Student: How does a binder grip a site that mixes greasy side chains, exposed loop backbone and charged groups?

Tutor: It has to cover the grease while giving polar groups partners to replace their water. Here the target is ribosomal RNA large subunit methyltransferase H from the Patescibacteria group, and the design is a helical minibinder of 94 residues. All structures and binding effects are computed, not measured.

Student: The target sequence is: MKILIISPGKTHDPLLADAISEYEKRLQNRLPIEWNFPKPGSKEAEAEAIIKLLKKEDFVVLLDERGKDVDTTGLSALLDKHLQGGTKRMVFVIGGAFGVDKTLQDWANSTIKLSSLVFPHMLVRLIITEQLYRGISILDGKKYHHA

The starting binder, our first baseline, is: GLEGLSPSEREEEEEAQARRRQEHKNILRQGRTSVRKMQAAQAAGVTKGEMAEERHLLRLFLPYLEYVAGTGKMTPANLAAANEIIAARKALLA

Here is the predicted structure of the unmutated complex.
């Protein structure tokens, strides 16, 4: 299953880039990650650009502070369901500085938050890559002996 | 500066500055909200072990907030607010 992470704006802030790359390397054989950084703009313009990147067969997850609270175990279960179900691409969408337009909210198959706390969108890039790594590690731990 | 920019380049730079200001406002709002939630949990008797995941994520947020504050692009008022949030987070993570 391929992961696409869509995050309007510039590339990763320098402080975050190395940590994100480290998680991407650890994930490469299980959940290869592709990034797209749409041109930042109004939430309507960002939504239009993001929707053009989406395919009908995609499972689209909107990361939004108003979404359902999902911990690492919940994310692991979501990954397992889609891996077993033969989903080709899972897409994570991170909103820009002005938030997420309703048209994009309506497109999403699921809207979640990764914590009861709230975080800047640039930091959410690191948090989602770490959570994907921890989520897949739970599944790989279930496949190997654990005492 | 805006000197020497075409009309379209000037508009792009003004939009970038407005977006940066909005990003700073978002970071400060999110920083205050996270501090309030952690303080409320502590006041309710939630242990550090019960908040281990939240504390981990705050440990990621603290250096990022310091990074943004260190760019020199915050207004003096926003920088002062950022420093208050940084101090409160250091106290929560101590």
């Amino acid at each position: 299953m391929k992961i696409l992470i869509i995050s309007p704006g510039k590339t990763h802030d320098p402080l975050l880039a190395d940590a994100i790359s480290e998680y991407e390397k650890r994930l490469q054989n299980r959940l290869p990650i592709e990034w797209n950084f749409p041109k930042p703009g109004s939430k309507e313009a960002e939504a239009e650009a993001i929707i053009k990147l989406l395919k009908k067969e995609d499972f689209v997850v909107l990361l939004d502070e108003r979404g359902k609270d999902v911990d690492t175990t919940g994310l692991s279960a979501l990954l397992d369901k889609h891996l077993q179900g033969g989903t080709k691409r899972m897409v994570f969408v991170i909103g820009g500085a002005f938030g997420v337009d309703k048209t994009l909210q309506d497109w999403a198959n699921s809207t979640i938050k990764l914590s009861s706390l709230v975080f800047p969108h640039m930091l959410v890039r690191l948090i989602i890559t770490e959570q994907l790594y921890r989520g897949i590690s739970i599944l790989d731990g279930k496949k190997y002996h654990h005492a | 500066g805006l000197e020497g920019l075409s009309p379209s380049e000037r508009e792009e730079e003004e939009e970038a500055q407005a977006r940066r200001r909005q990003e700073h406002k978002n970071i400060l709002r999110q920083g205050r909200t996270s501090v309030r939630k952690m303080q409320a949990a502590q006041a309710a008797g939630v242990t550090k072990g019960e908040m281990a995941e939240e504390r981990h994520l705050l440990r990621l947020f603290l250096p990022y907030l310091e990074y943004v504050a260190g760019t020199g692009k915050m207004t003096p008022a926003n920088l002062a607010a950022a420093n208050e949030i940084i101090a409160a987070r250091k106290a929560l993570l101590a």

I'll name binder residues as the ones replaced, and target residues as what they touch. Phe61, on the second helix, rests against Phe119, Pro120 and Leu123. Would phenylalanine 61 to tyrosine change binding?

Tutor: Yes, it is predicted to weaken. The ring keeps those neighbours, so its added hydroxyl may be unwelcome among nonpolar groups. Binder Arg29 also loses a salt bridge to target Glu65.

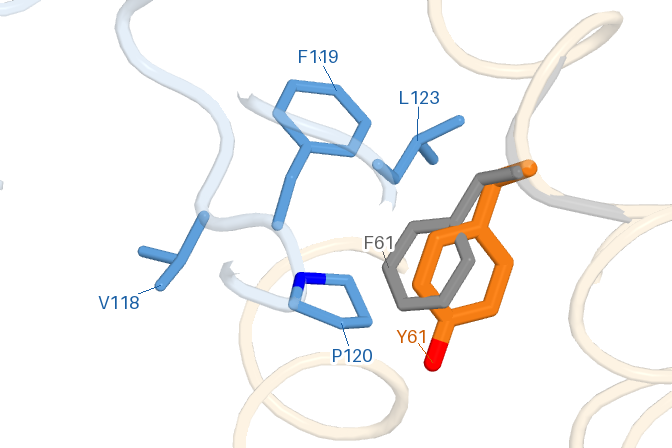
Phenylalanine 61 to tyrosine near Phe119, Pro120 and Leu123, with the old side chain gray, the new one orange and target residues blue. The close-ups each come from a single predicted structure, whose polar contacts are dashed; a bond that most other predictions lack is treated as absent in the text.

Student: Glu23, on the first helix, lies against Ala97 and His121. Summarise the effect of glutamate 23 to lysine.

Tutor: Greatly reduced binding, as modelled. Lysine finds no lasting partner, and binder Gln22 slips off target Ala97. Perhaps a positive charge suits the surroundings of His121 less than a carboxylate does.

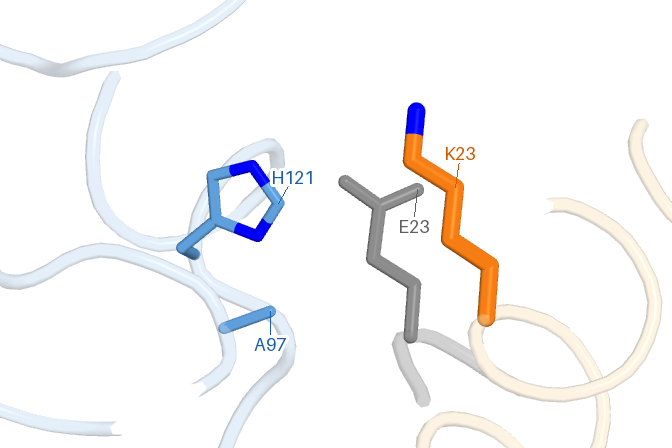
Glutamate 23 to lysine, with target Ala97 and His121.

Student: Ile27 touches Pro120. Tyr64 hydrogen-bonds to Asp13 and nestles among Leu15, Leu16, Pro120, Met122 and Leu123. Should I order isoleucine 27 to lysine with tyrosine 64 to isoleucine?

Tutor: Predicted binding is far worse, and the binder sits differently. Lys27 has no stable contact, while Ile64 meets Leu15, Leu16 and Leu126. Either replacement could be responsible.

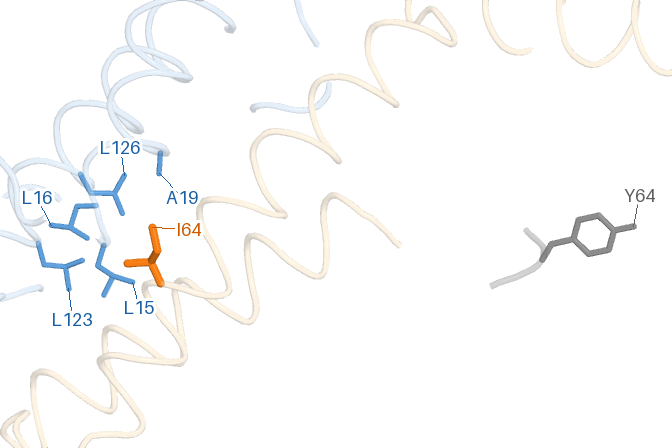
Tyrosine 64 to isoleucine near target Leu15, Leu16 and Leu126, with the old binder overlaid on the new pose.

Student: Would tyrosine 64 to methionine alone, in that same pocket beside Asp13, make a difference?

Tutor: Yes, binding is expected to be much weaker. Methionine reaches Leu16, Met122 and Leu123 but loses Asp13, Leu15 and Pro120. A flexible, greasy chain apparently cannot stand in for a ring with a polar tip.

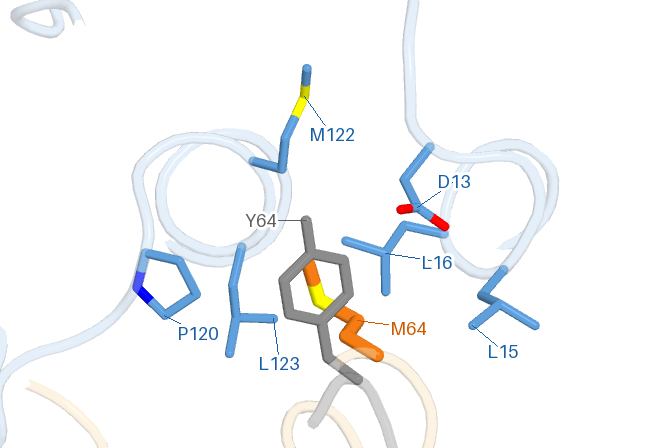
Tyrosine 64 to methionine among target Asp13, Leu16, Met122 and Leu123.

Student: Gln22 touches Ala97 and Phe98. Gln30 lies along Val118 to Pro120, hydrogen-bonding to the Phe119 backbone. What follows from glutamine 22 to histidine plus glutamine 30 to histidine?

Tutor: A large predicted loss. Yet both histidines keep those contacts, and His22 adds a bond to the Ala97 backbone. Binder Glu23 leaves His121 and the Arg29 salt bridge goes, but neither replacement can be singled out.

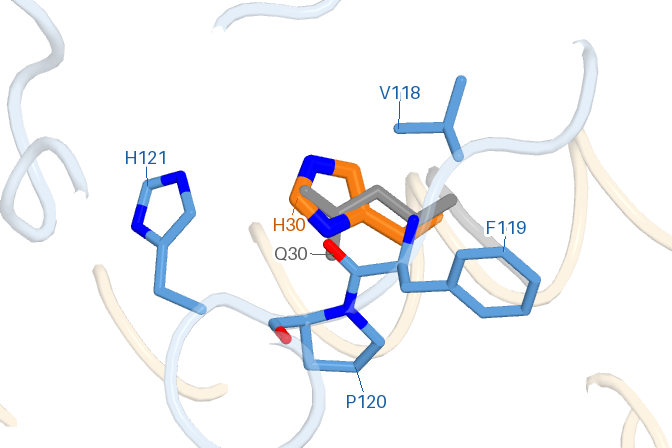
Glutamine 30 to histidine beside target Val118, Phe119 and Pro120.

Student: Glu53 bonds to Gln131 and pairs with Arg134, though close to the like-charged Glu130. Is glutamate 53 to asparagine worth ordering with phenylalanine 61 to histidine, in the Phe119 patch?

Tutor: Computed binding drops. Asn53 gives up the salt bridge and only grazes Asp71 and Thr72, while His61 keeps the old neighbours with a more polar ring. Both changes could cost something.

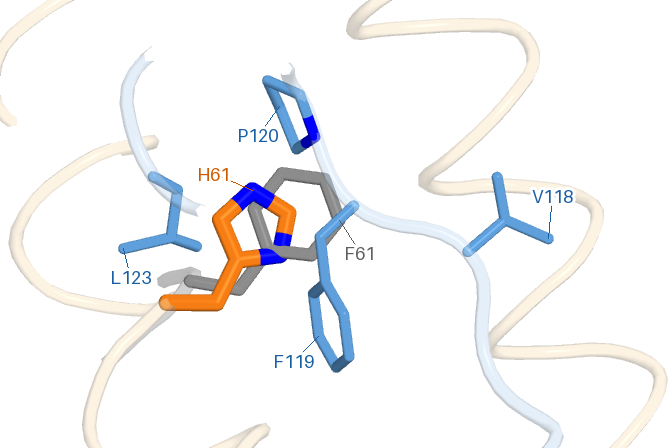
Phenylalanine 61 to histidine near target Phe119, Pro120 and Leu123.

Student: Would phenylalanine 61 to methionine, against Phe119, Pro120 and Leu123, bind any differently?

Tutor: Yes, more weakly in the prediction. Methionine holds Phe119 and Leu123 but misses Pro120. Together with the tyrosine result, that suggests this patch prefers a flat, wholly nonpolar ring.

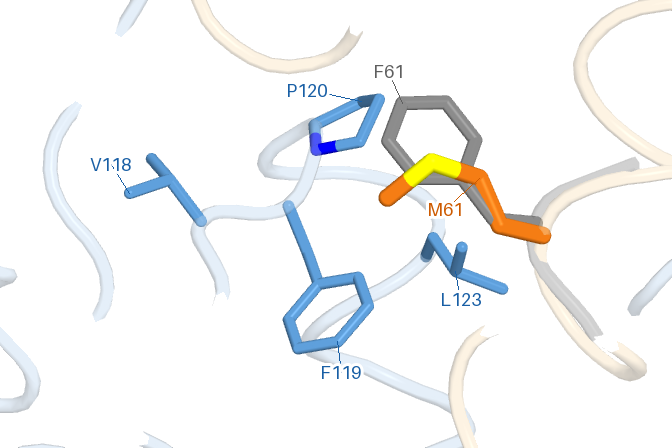
Phenylalanine 61 to methionine near target Phe119, Pro120 and Leu123.

Student: Ala80, on the third helix, has no regular contact with the target. Sum up alanine 80 to arginine.

Tutor: Enhanced predicted binding, so this becomes the baseline. Arginine makes no lasting contact either, and binder Thr33 leaves target Val118. The contacts don't explain the gain.

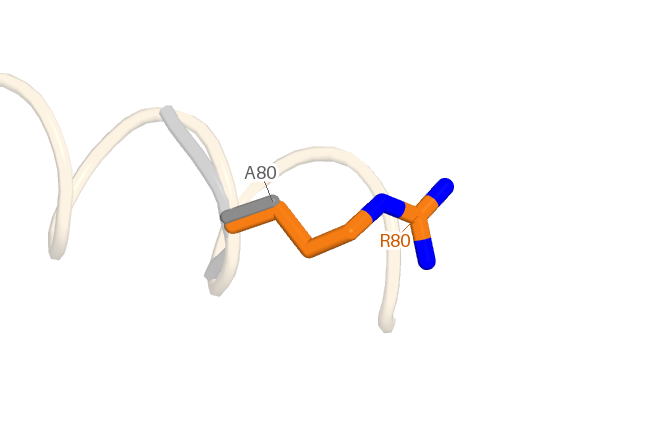
Alanine 80 to arginine, with no target residue near enough to draw.

Student: Arg19, on the first helix, leans on Pro40 and Phe98. If I order arginine 19 to tyrosine, do I get better or worse binding?

Tutor: Better, by prediction, and Tyr19 joins Arg80 in the baseline. It keeps both neighbours, adds Gly41 and Gly96, and hydrogen-bonds to Glu46 and the Ala97 backbone. A ring probably lies well against glycine-containing loops while its hydroxyl finds polar partners. Binder Glu23 also now bonds to His121.

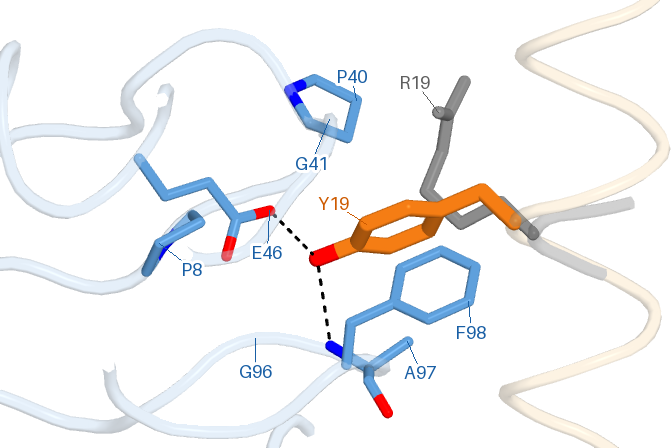
Arginine 19 to tyrosine among target Pro40, Gly41, Glu46, Gly96, Ala97 and Phe98.

Student: Leu57, on the second helix, touches Phe119 and Ile127. Would leucine 57 to aspartate alter binding?

Tutor: No, the prediction is essentially unchanged, and leucine stays. Aspartate loses Ile127 and sits near negative Glu130, but bonds to Ser115, while binder Glu54 bonds to Ser116. The gains may offset the costs.

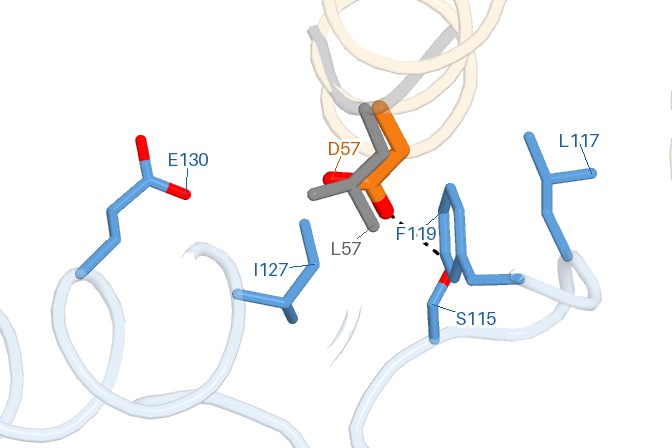
Leucine 57 to aspartate near target Ser115, Phe119, Ile127 and Glu130.

Student: Tyr64 still bonds to Asp13 from its nonpolar pocket. What is the consequence of tyrosine 64 to phenylalanine?

Tutor: Sharply reduced binding in the model. The ring keeps Leu16, Pro120 and Met122, but loses Asp13, Leu15 and Leu123. Only the hydroxyl is removed, so its bond probably both contributes directly and seats the ring.

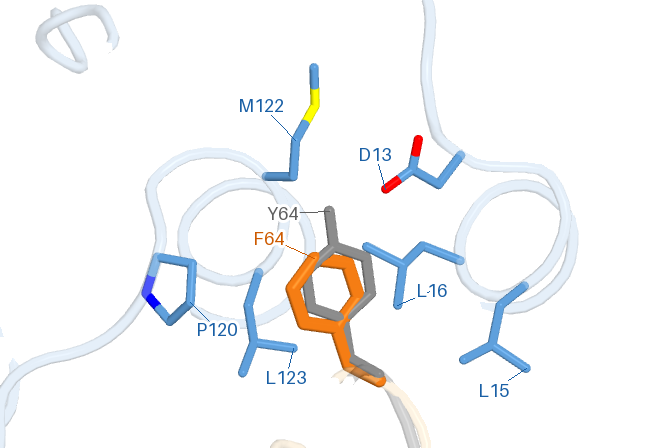
Tyrosine 64 to phenylalanine near target Asp13, Leu16, Pro120 and Met122.

Student: Both those rings, Phe61 and Tyr64, touch Pro120 and Leu123. Should I order phenylalanine 61 to isoleucine with tyrosine 64 to leucine?

Tutor: Expected binding is far worse. Ile61 meets Phe119, Leu123 and Ile127, and Leu64 meets Leu15, Leu16 and Leu123. Neither covers Pro120, the Asp13 bond is gone, and binder Gln30 loses its backbone bond. This fits the single replacements, though the blame can't be divided.

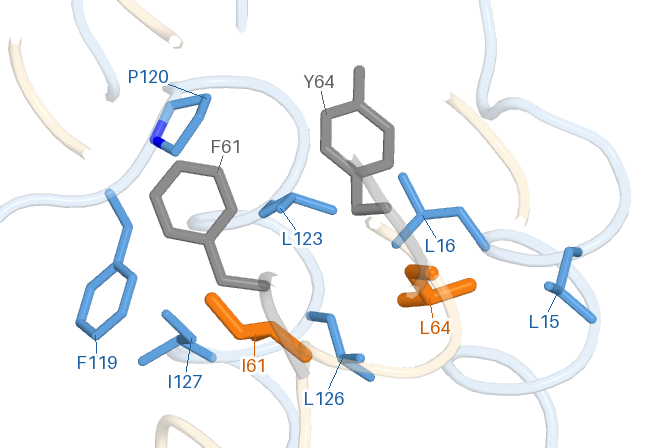
Phenylalanine 61 to isoleucine and tyrosine 64 to leucine near target Leu15, Leu16, Phe119, Pro120 and Leu123.

Student: Ser34 touches Leu117 and bonds to the Val118 backbone, while Glu66 has no steady partner. Would serine 34 to asparagine with glutamate 66 to glutamine change binding?

Tutor: Yes, it is predicted to strengthen, and both enter the baseline. Asn34 keeps serine's contacts and also presses against Val118, and Gln66 remains unengaged. Closer packing could help, as could removing a negative charge; the pair leaves that open.

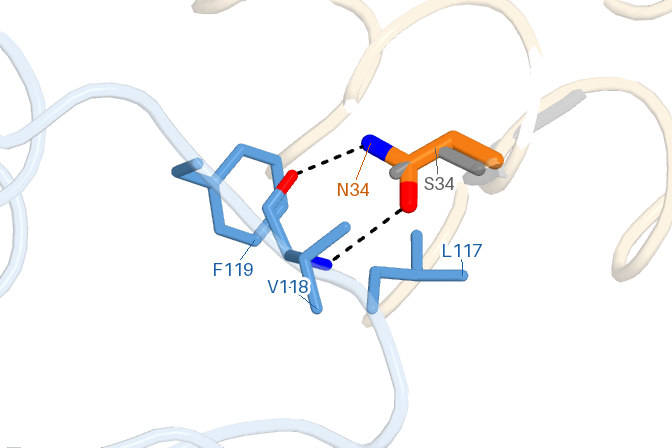
Serine 34 to asparagine beside target Leu117, Val118 and Phe119.

Student: Leu60 now rests on Leu126. Summarise leucine 60 to lysine.

Tutor: Predicted binding is about unaltered, so leucine remains. Lysine still touches Leu126 and adds a salt bridge to Glu130. That pairing may only repay the cost of taking the charges partly out of water.

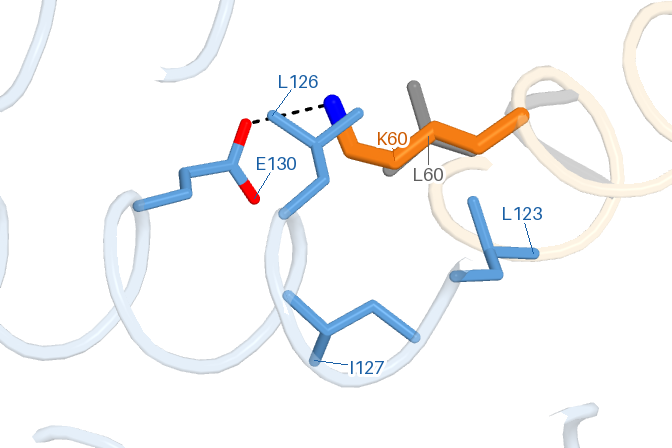
Leucine 60 to lysine near target Leu126 and Glu130.

Student: Arg20 has no persistent target contact. Is arginine 20 to glutamate a better or worse order?

Tutor: Neither; computed binding is about the same, and arginine stays. Glu20 is also unengaged, and a new salt bridge from binder Glu12 to target Lys39 brings no clear benefit.

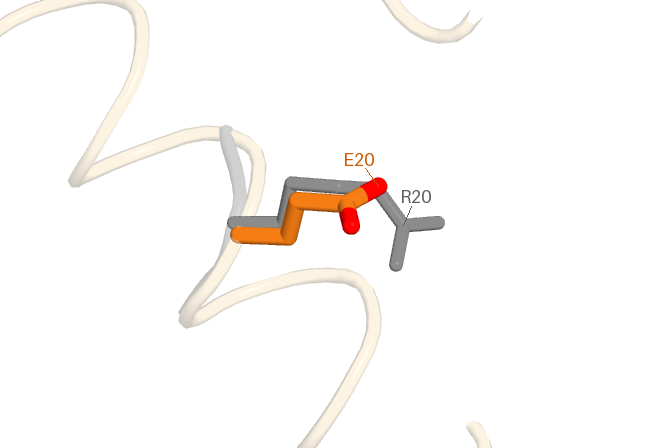
Arginine 20 to glutamate, with no target residue close enough to show.

Student: Which design comes out best?

Tutor: The one carrying Tyr19, Asn34, Gln66 and Arg80. It is predicted to bind far better than the start, with a confidently modelled interface. Its sequence is: GLEGLSPSEREEEEEAQAYRRQEHKNILRQGRTNVRKMQAAQAAGVTKGEMAEERHLLRLFLPYLQYVAGTGKMTPANLRAANEIIAARKALLA

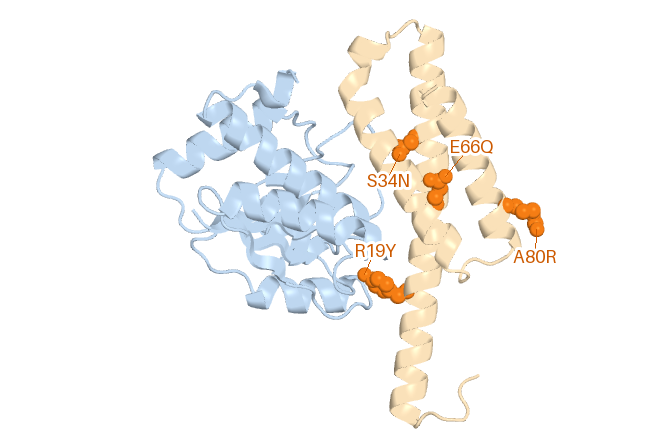
The final complex, with the target pale blue, the binder pale orange and the changed side chains as orange spheres.

Student: So what does this target want from a binder?

Tutor: The predictions favor well-matched aromatic rings: Tyr64 bonding to target Asp13, Phe61 covering the nonpolar patch at Phe119, Pro120 and Leu123, and Tyr19 reaching from the loops to Glu46. They also favor glutamate at binder position 23, beside target His121. Binder Asn26, Gln30, Asn34 and Lys37 supply hydrogen bonds to exposed target backbone, though none is tested alone.

Positions 20, 57 and 60 tolerate the charged replacements tried, without predicted gain. The predictions argue against removing the hydroxyl or ring at 64, making 61 polar or aliphatic, putting lysine at 23, or placing histidines at both 22 and 30.